Interviewer: What is the target, and where does the binder sit?

Designer: It is a cold-shock protein from Clostridium. The antibody Fv covers an aromatic patch on its strands, along with nearby helical segments and a loop bearing charged residues.

Interviewer: The target sequence is: MEKRTGTVKKIVSERGFGFIKDQENDYFFHFSNMVDPDKFKQLEIGDKVEFDISQDKSNREVAINIKGADI

The starting Fv is: VH: QVQLQQSGPELVKPGASVKISCKASGYTSPLDYINWVKQRPGQGLEWIGRIAPVVDIPNYSEKFKGKATLTADKSSSTAYMHLSSLTSVDSAVYFCARELVYLGYYSPMDYWGQGTSVTVSS VL: DILLTQSPAILSVSPGERVSLSCRASQSVSNNLHWYQQRTNGSPRPLIKYATTLVSGIPSRFSGSGSGTDFTLNINSVESEDIADYFCQQSDISSSTFGAGTKLELK

The predicted pose of the binder on its target:
């Protein structure tokens, strides 16, 4: 499977989630889906990230295995 | 296995504050939530809030905003709940319980502390 | 917040009876609904997870059904050790909620 690259579009820091965009779609992520959740509060809008796609309980595509390209 | 050990009973006067601890031992994932639940005598369970210790992010029930403050010490695997401005309606048993999250699935609260009794007497 | 309404509030039964306990959510929770038992002076323990899945170590006389807003906990043949309070609970990204409970007692 190909790795995906995208940018942080939105962060809801007080709720522990955010969104990553690539050229095609927006993907929800929860801090628990990061490779290193300790780095969640360091994320900023516009940060470049690598990620994989999975499906949640509602069959929505979500981002997992999220790590920073520059973090 | 995971065990949650809570601090002992508290007897306090109206207007005081109390801080309850919940120490996790055994396997603990940095992705675990610790929930806090209130139960008055003969009553049901009320969710107070939860905290994810690895990111230090609390999440509160609207009813308990301003009453409860949740913190955690990741190095000691201990979660804390501070209850302020206590009155008789705050007299209850308070439980901590762990919860896991994966891809939008929230697990049952499978491990519970023994409960901490707080009694507010005038 | 999502409201969970449990009924009946109290259910009186004889050993060996089949019982059904209801939990209704004010809006869909999909299958993210769990059932707990609490015996007198005990901490709650999970019985059924994700609406229908029996928790490891729980007797097979317990089962769960439903999705969305209507959920049922069944006890096939009640035993004396099943006398307890039963709660439904849901969690999502925003909050967690418990139902008010059903007290199961002997006739």

How should we read the results?

Designer: All structures and binding effects are predictions from evaluating modelled interfaces, with nothing measured. Numbering runs sequentially along each chain rather than by an antibody scheme. Binder residues carry VH or VL, and the rest are the target's. Each variant is compared with the template, the best design so far.

Interviewer: What does VL I93S/S94P do?

Designer: It underperforms badly in silico. In the template, VL I93 rests against F17 and VL S94 hydrogen-bonds to R15. The variant has no reliable pose, but serine offers less hydrophobic surface and proline lacks a hydroxyl, so both contacts may suffer.

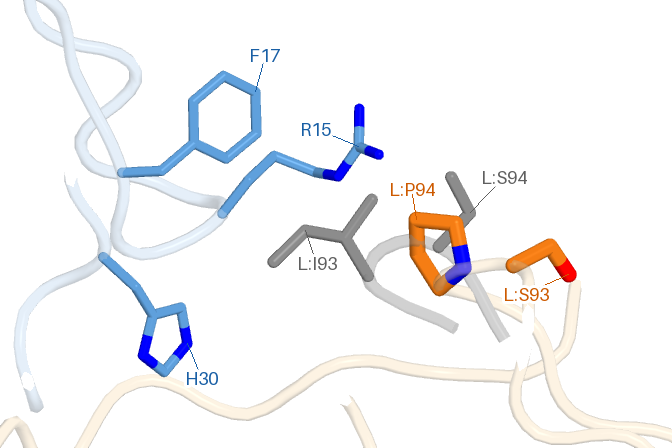
VL I93S/S94P is laid onto the template's pose near R15, F17 and H30, with old side chains gray, new ones orange and target residues blue. In every panel, a dashed line is a polar contact in that particular model; the discussion ignores those that don't recur across predictions.

Interviewer: And VH L103V/Y105K?

Designer: This underperforms by a wide margin in silico. The template's VH L103 makes a backbone-to-backbone hydrogen bond with K57, and VH Y105 lies against that lysine. No dependable pose emerges, though putting another positive charge beside K57 is plausibly unfavorable.

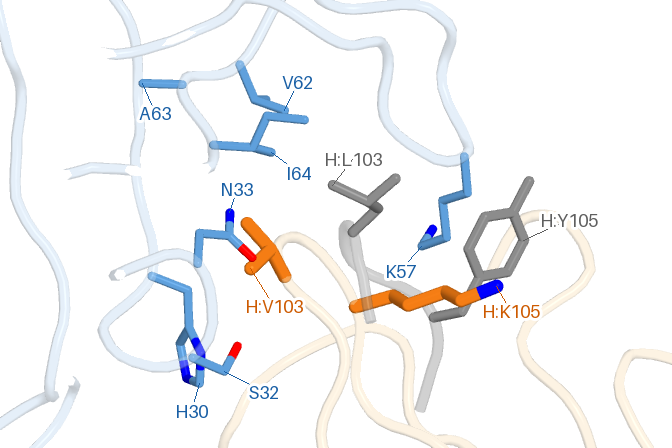
VH L103V/Y105K is overlaid on the template's pose near H30, K57 and V62.

Interviewer: What about VH G104L/Y105W?

Designer: In silico, it underperforms the template. VH G104 only grazes K57, while VH Y105 packs against it. Both replacements add bulk and may crowd CDR-H3, but the pose is too uncertain to tell.

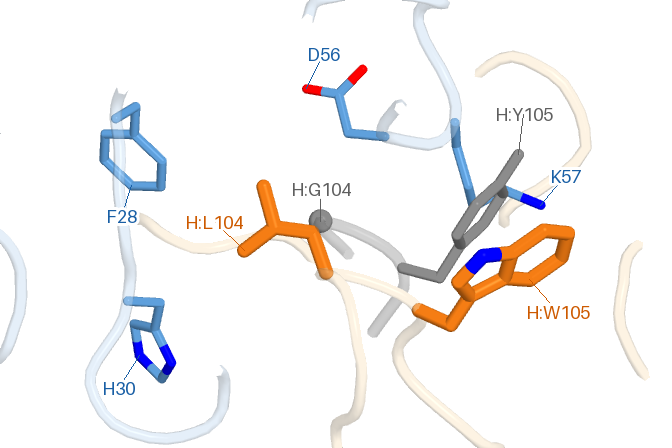
VH G104L/Y105W is shown with F28, H30, D56 and K57.

Interviewer: How does VH L103S/G104Y fare?

Designer: It underperforms heavily in silico, with no trustworthy placement. The backbone bond from VH L103 to K57 needs no particular side chain, but trading leucine for serine and a flexible glycine for tyrosine could reshape the loop that presents it.

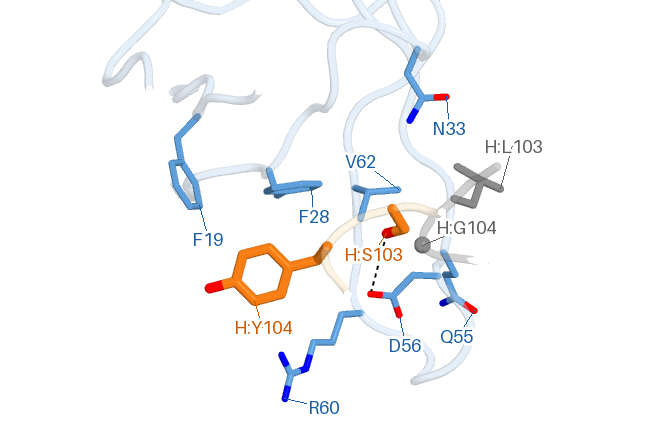
VH L103S/G104Y is shown with F28, D56, R60 and V62.

Interviewer: And VH P58N/L103F?

Designer: The pair strongly underperforms in silico. VH P58 merely brushes E14 in the template, whereas VH L103 bonds to the K57 backbone. The new pose is unresolved, so I can only suspect that the leucine matters, since variants lacking it keep falling behind.

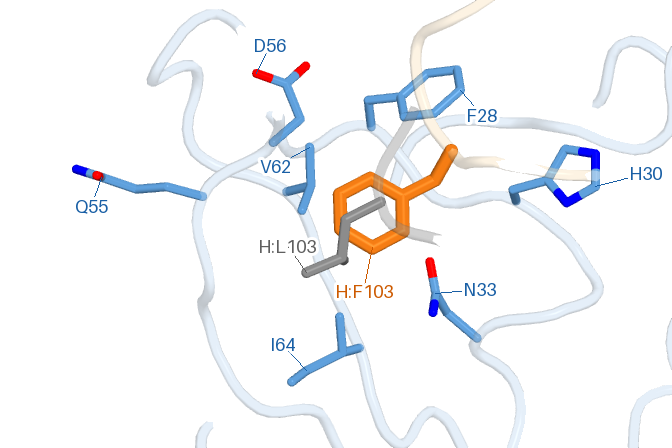
VH L103F is shown with F28, H30, D56 and V62.

Interviewer: What happens with VH P30K/L31G in CDR-H1?

Designer: It outperforms in silico and becomes the template. VH P30 has no stable contact, and its lysine successor just reaches F31 and P37. VH L31 packs against S32, whereas glycine only skims F31 and S32. Such light contacts don't explain the gain, though removing proline and adding glycine might let the loop settle differently.

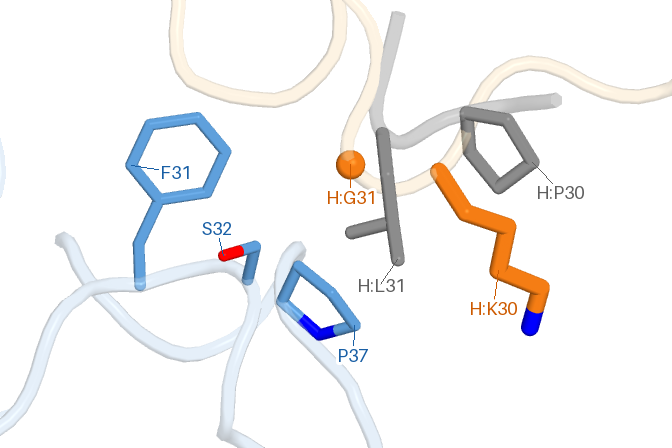
VH P30K/L31G is shown with F31, S32 and P37.

Interviewer: What about VH V55I with VL I93P?

Designer: That combination underperforms in silico. VH I55 keeps the valine's packing on F31 and F40 and its backbone bond to K41. VL P93 still meets F17 but gives up the isoleucine's contact with F28. Elsewhere, VH I57 shifts from R15 to S13 and E14, VH V101 meets H30, and VH L103 loses its K57 bond. Reduced coverage of the aromatic patch may contribute.

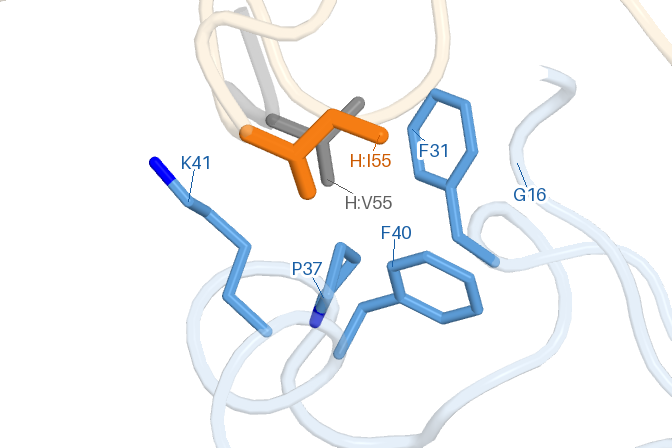
VH V55I is shown with F31, F40 and K41.

Interviewer: And VH Y106L with VL S94D?

Designer: This variant outperforms in silico, so both replacements carry forward. The serine's hydrogen bond to R15 gives way to packing and a salt bridge from VL D94, a natural match for arginine. VH position 106 has no lasting contact either way, but CDR-H3 adjusts: VH V101 packs on H30, VH L103 trades its K57 bond for packing on D56, and VH Y105 hydrogen-bonds to D56. VH I57 leaves R15. The salt bridge is a likely contributor, although it isn't tested alone.

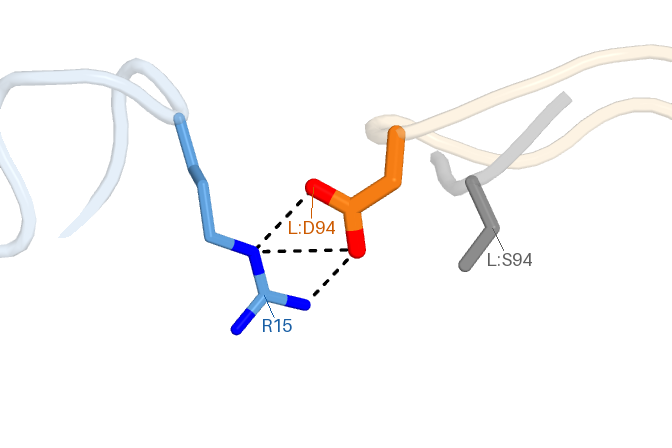
VL S94D is shown with R15.

Interviewer: How about VH V54I/L103Q with VL I93A?

Designer: It underperforms sharply in silico. VH I54 adds F31 to the valine's contacts with P37 and D38, and VH Q103 keeps V62 while exchanging D56 packing for a hydrogen bond to S54. But VL A93 loses the isoleucine's hold on F17, F28 and H30, and VL N31 and VL N32 lose their hydrogen bonds to K57. Those losses probably outweigh the additions.

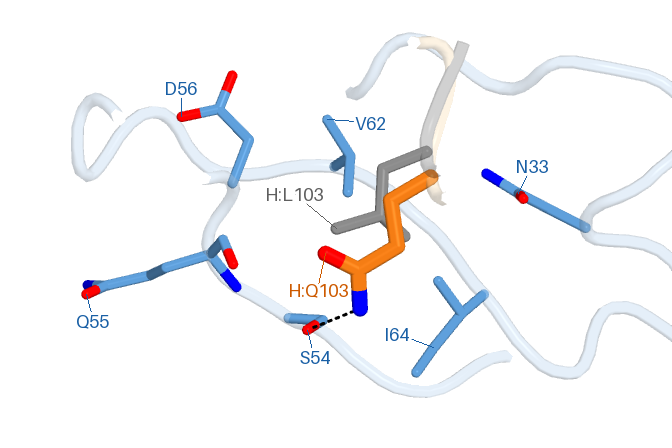
VH L103Q is shown with S54, D56 and V62.

Interviewer: What does VH V55L/G104I with VL Y50D give?

Designer: A variant that underperforms in silico, despite new contacts. VH L55 extends from F31 to F40 and K41, with a backbone bond to the latter, while VH I57 leaves F40. VH I104 packs on F28, D56 and V62, where glycine only grazes F28 and H30. VL D50 swaps tyrosine packing on K57 for a salt bridge, and VH K30 pairs with D38. The contacts don't account for the decline, though losing glycine's flexibility or the tyrosine ring could matter.

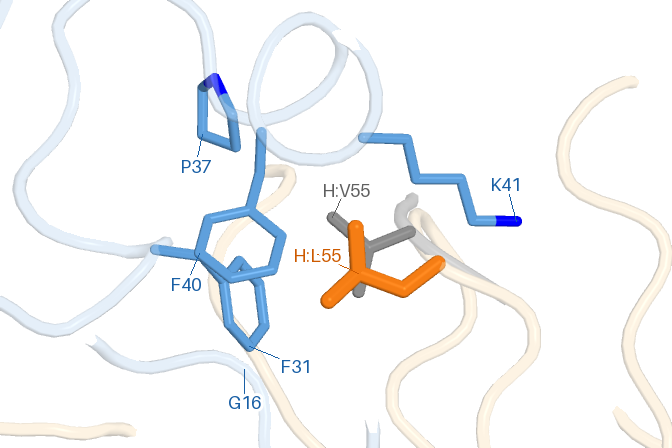
VH V55L is shown with F31, F40 and K41.

Interviewer: And VH Y33P with VL Y50R/I93F?

Designer: In silico it underperforms severely, leaving no credible pose. In the template, VH Y33 hydrogen-bonds to H30 and packs on H30 and F31, which proline is unlikely to reproduce. Arginine puts a like charge where VL Y50 rests on K57, and phenylalanine may not fit where VL I93 meets F17, F28 and H30. Any of these could be responsible.

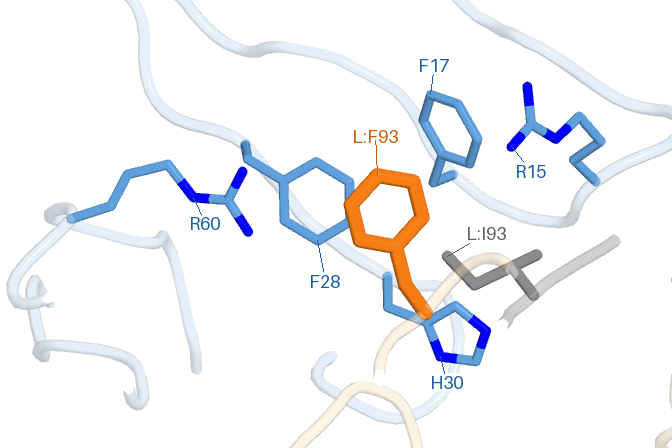
VL I93F is shown with R15, F17, F28 and H30.

Interviewer: What about VH I34M/P58I with VL N31D?

Designer: Together they outperform in silico and form the new template. VL D31 turns the asparagine's hydrogen bond with K57 into a salt bridge. Neither VH position holds a steady target contact before or after, though VH K30 gains P37 packing and a salt bridge to D38, and VH I57 leaves F40. Charge pairing is a plausible explanation, but the VH replacements may help indirectly.

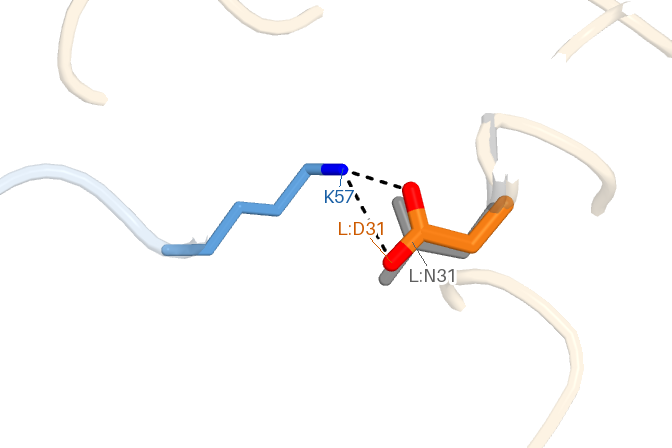
VL N31D is shown with K57.

Interviewer: How does VL N32D/V55L/I93S compare?

Designer: It underperforms by a long way in silico. VL D32 converts a hydrogen bond with K57 into a salt bridge, and VL position 55 stays clear of the target. VL S93 hydrogen-bonds to R15 where isoleucine packs against it. At K41, a salt bridge from VH D56 replaces the backbone bond from VH V55. I suspect the loss of VL I93, since every variant replacing it falls behind.

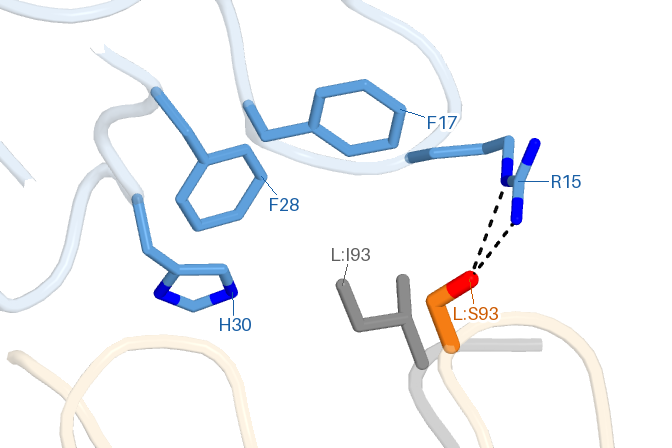
VL I93S is shown with R15, F17, F28 and H30.

Interviewer: And VH Y33S/I57M?

Designer: This pair greatly underperforms in silico. The template's VH Y33 packs on H30 and F31, and VH I57 on E14 and R15. With the variant's pose uncertain, I can only infer that serine is too small to stand in for the ring, or that methionine fits less well.

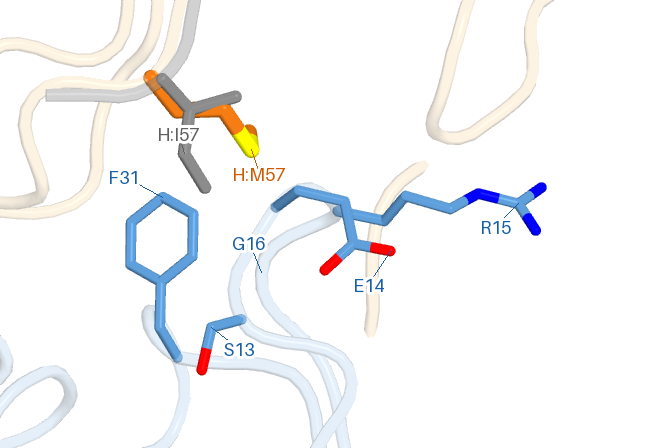
VH I57M is shown with E14, R15 and F31.

Interviewer: What about VH Y102D with VL N32D?

Designer: It outperforms in silico, and both replacements stay. VL D32 again exchanges a hydrogen bond for a salt bridge to K57, joining VL D31. VH position 102 makes no persistent contact with either side chain. The gain comes even though VH K30 loses P37 and D38, and VH I57 loses E14. This suggests that VL N32D's companions caused the earlier setback, though its own share here isn't isolated.

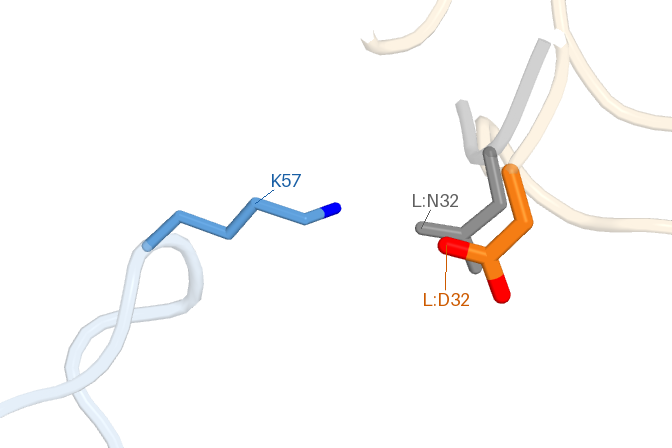
VL N32D is shown with K57.

Interviewer: Which design is best overall?

Designer: The one combining VH P30K/L31G/I34M/P58I/Y102D/Y106L with VL N31D/N32D/S94D. It far outperforms the start in silico, with a confidently predicted interface.

Its sequence is: VH: QVQLQQSGPELVKPGASVKISCKASGYTSKGDYMNWVKQRPGQGLEWIGRIAPVVDIINYSEKFKGKATLTADKSSSTAYMHLSSLTSVDSAVYFCARELVDLGYLSPMDYWGQGTSVTVSS VL: DILLTQSPAILSVSPGERVSLSCRASQSVSDDLHWYQQRTNGSPRPLIKYATTLVSGIPSRFSGSGSGTDFTLNINSVESEDIADYFCQQSDIDSSTFGAGTKLELK

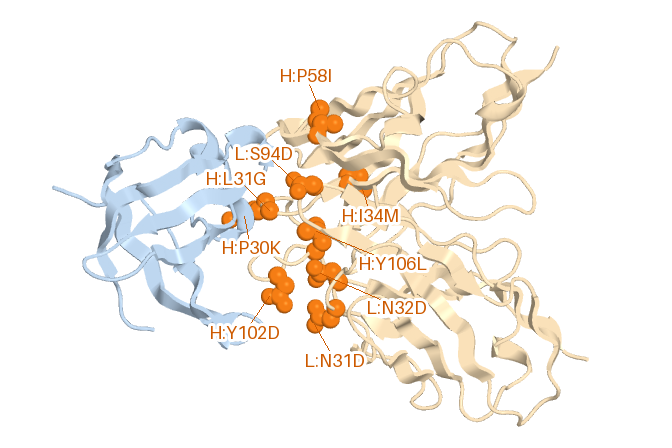
The whole final complex is shown with the target pale blue, the binder pale orange and side chains that differ from the start as orange spheres.

Interviewer: So what does this target want from a binder?

Designer: The predictions favor acidic partners for its basic residues: VL D31 and VL D32 at K57, and VL D94 at R15. Framework VH K74 supplies the opposite pairing with D38.

They also favor aromatic and aliphatic packing. VH Y33, VH A52, VH V55 and VH I57 surround F31, VH V54 covers P37 and D38, and VH V101 meets H30. VL I93 lies against R15 and F17, and VH L103 against D56 and V62. VL Y50 and VH Y105 flank K57, with the latter also hydrogen-bonding to D56.

They disfavor replacing VL I93, VH L103 or those tyrosines, enlarging VH G104 or VH V55, and placing positive charge beside K57. Since replacements always come in groups, these are patterns rather than individually established effects, and added contacts alone don't ensure better predicted binding.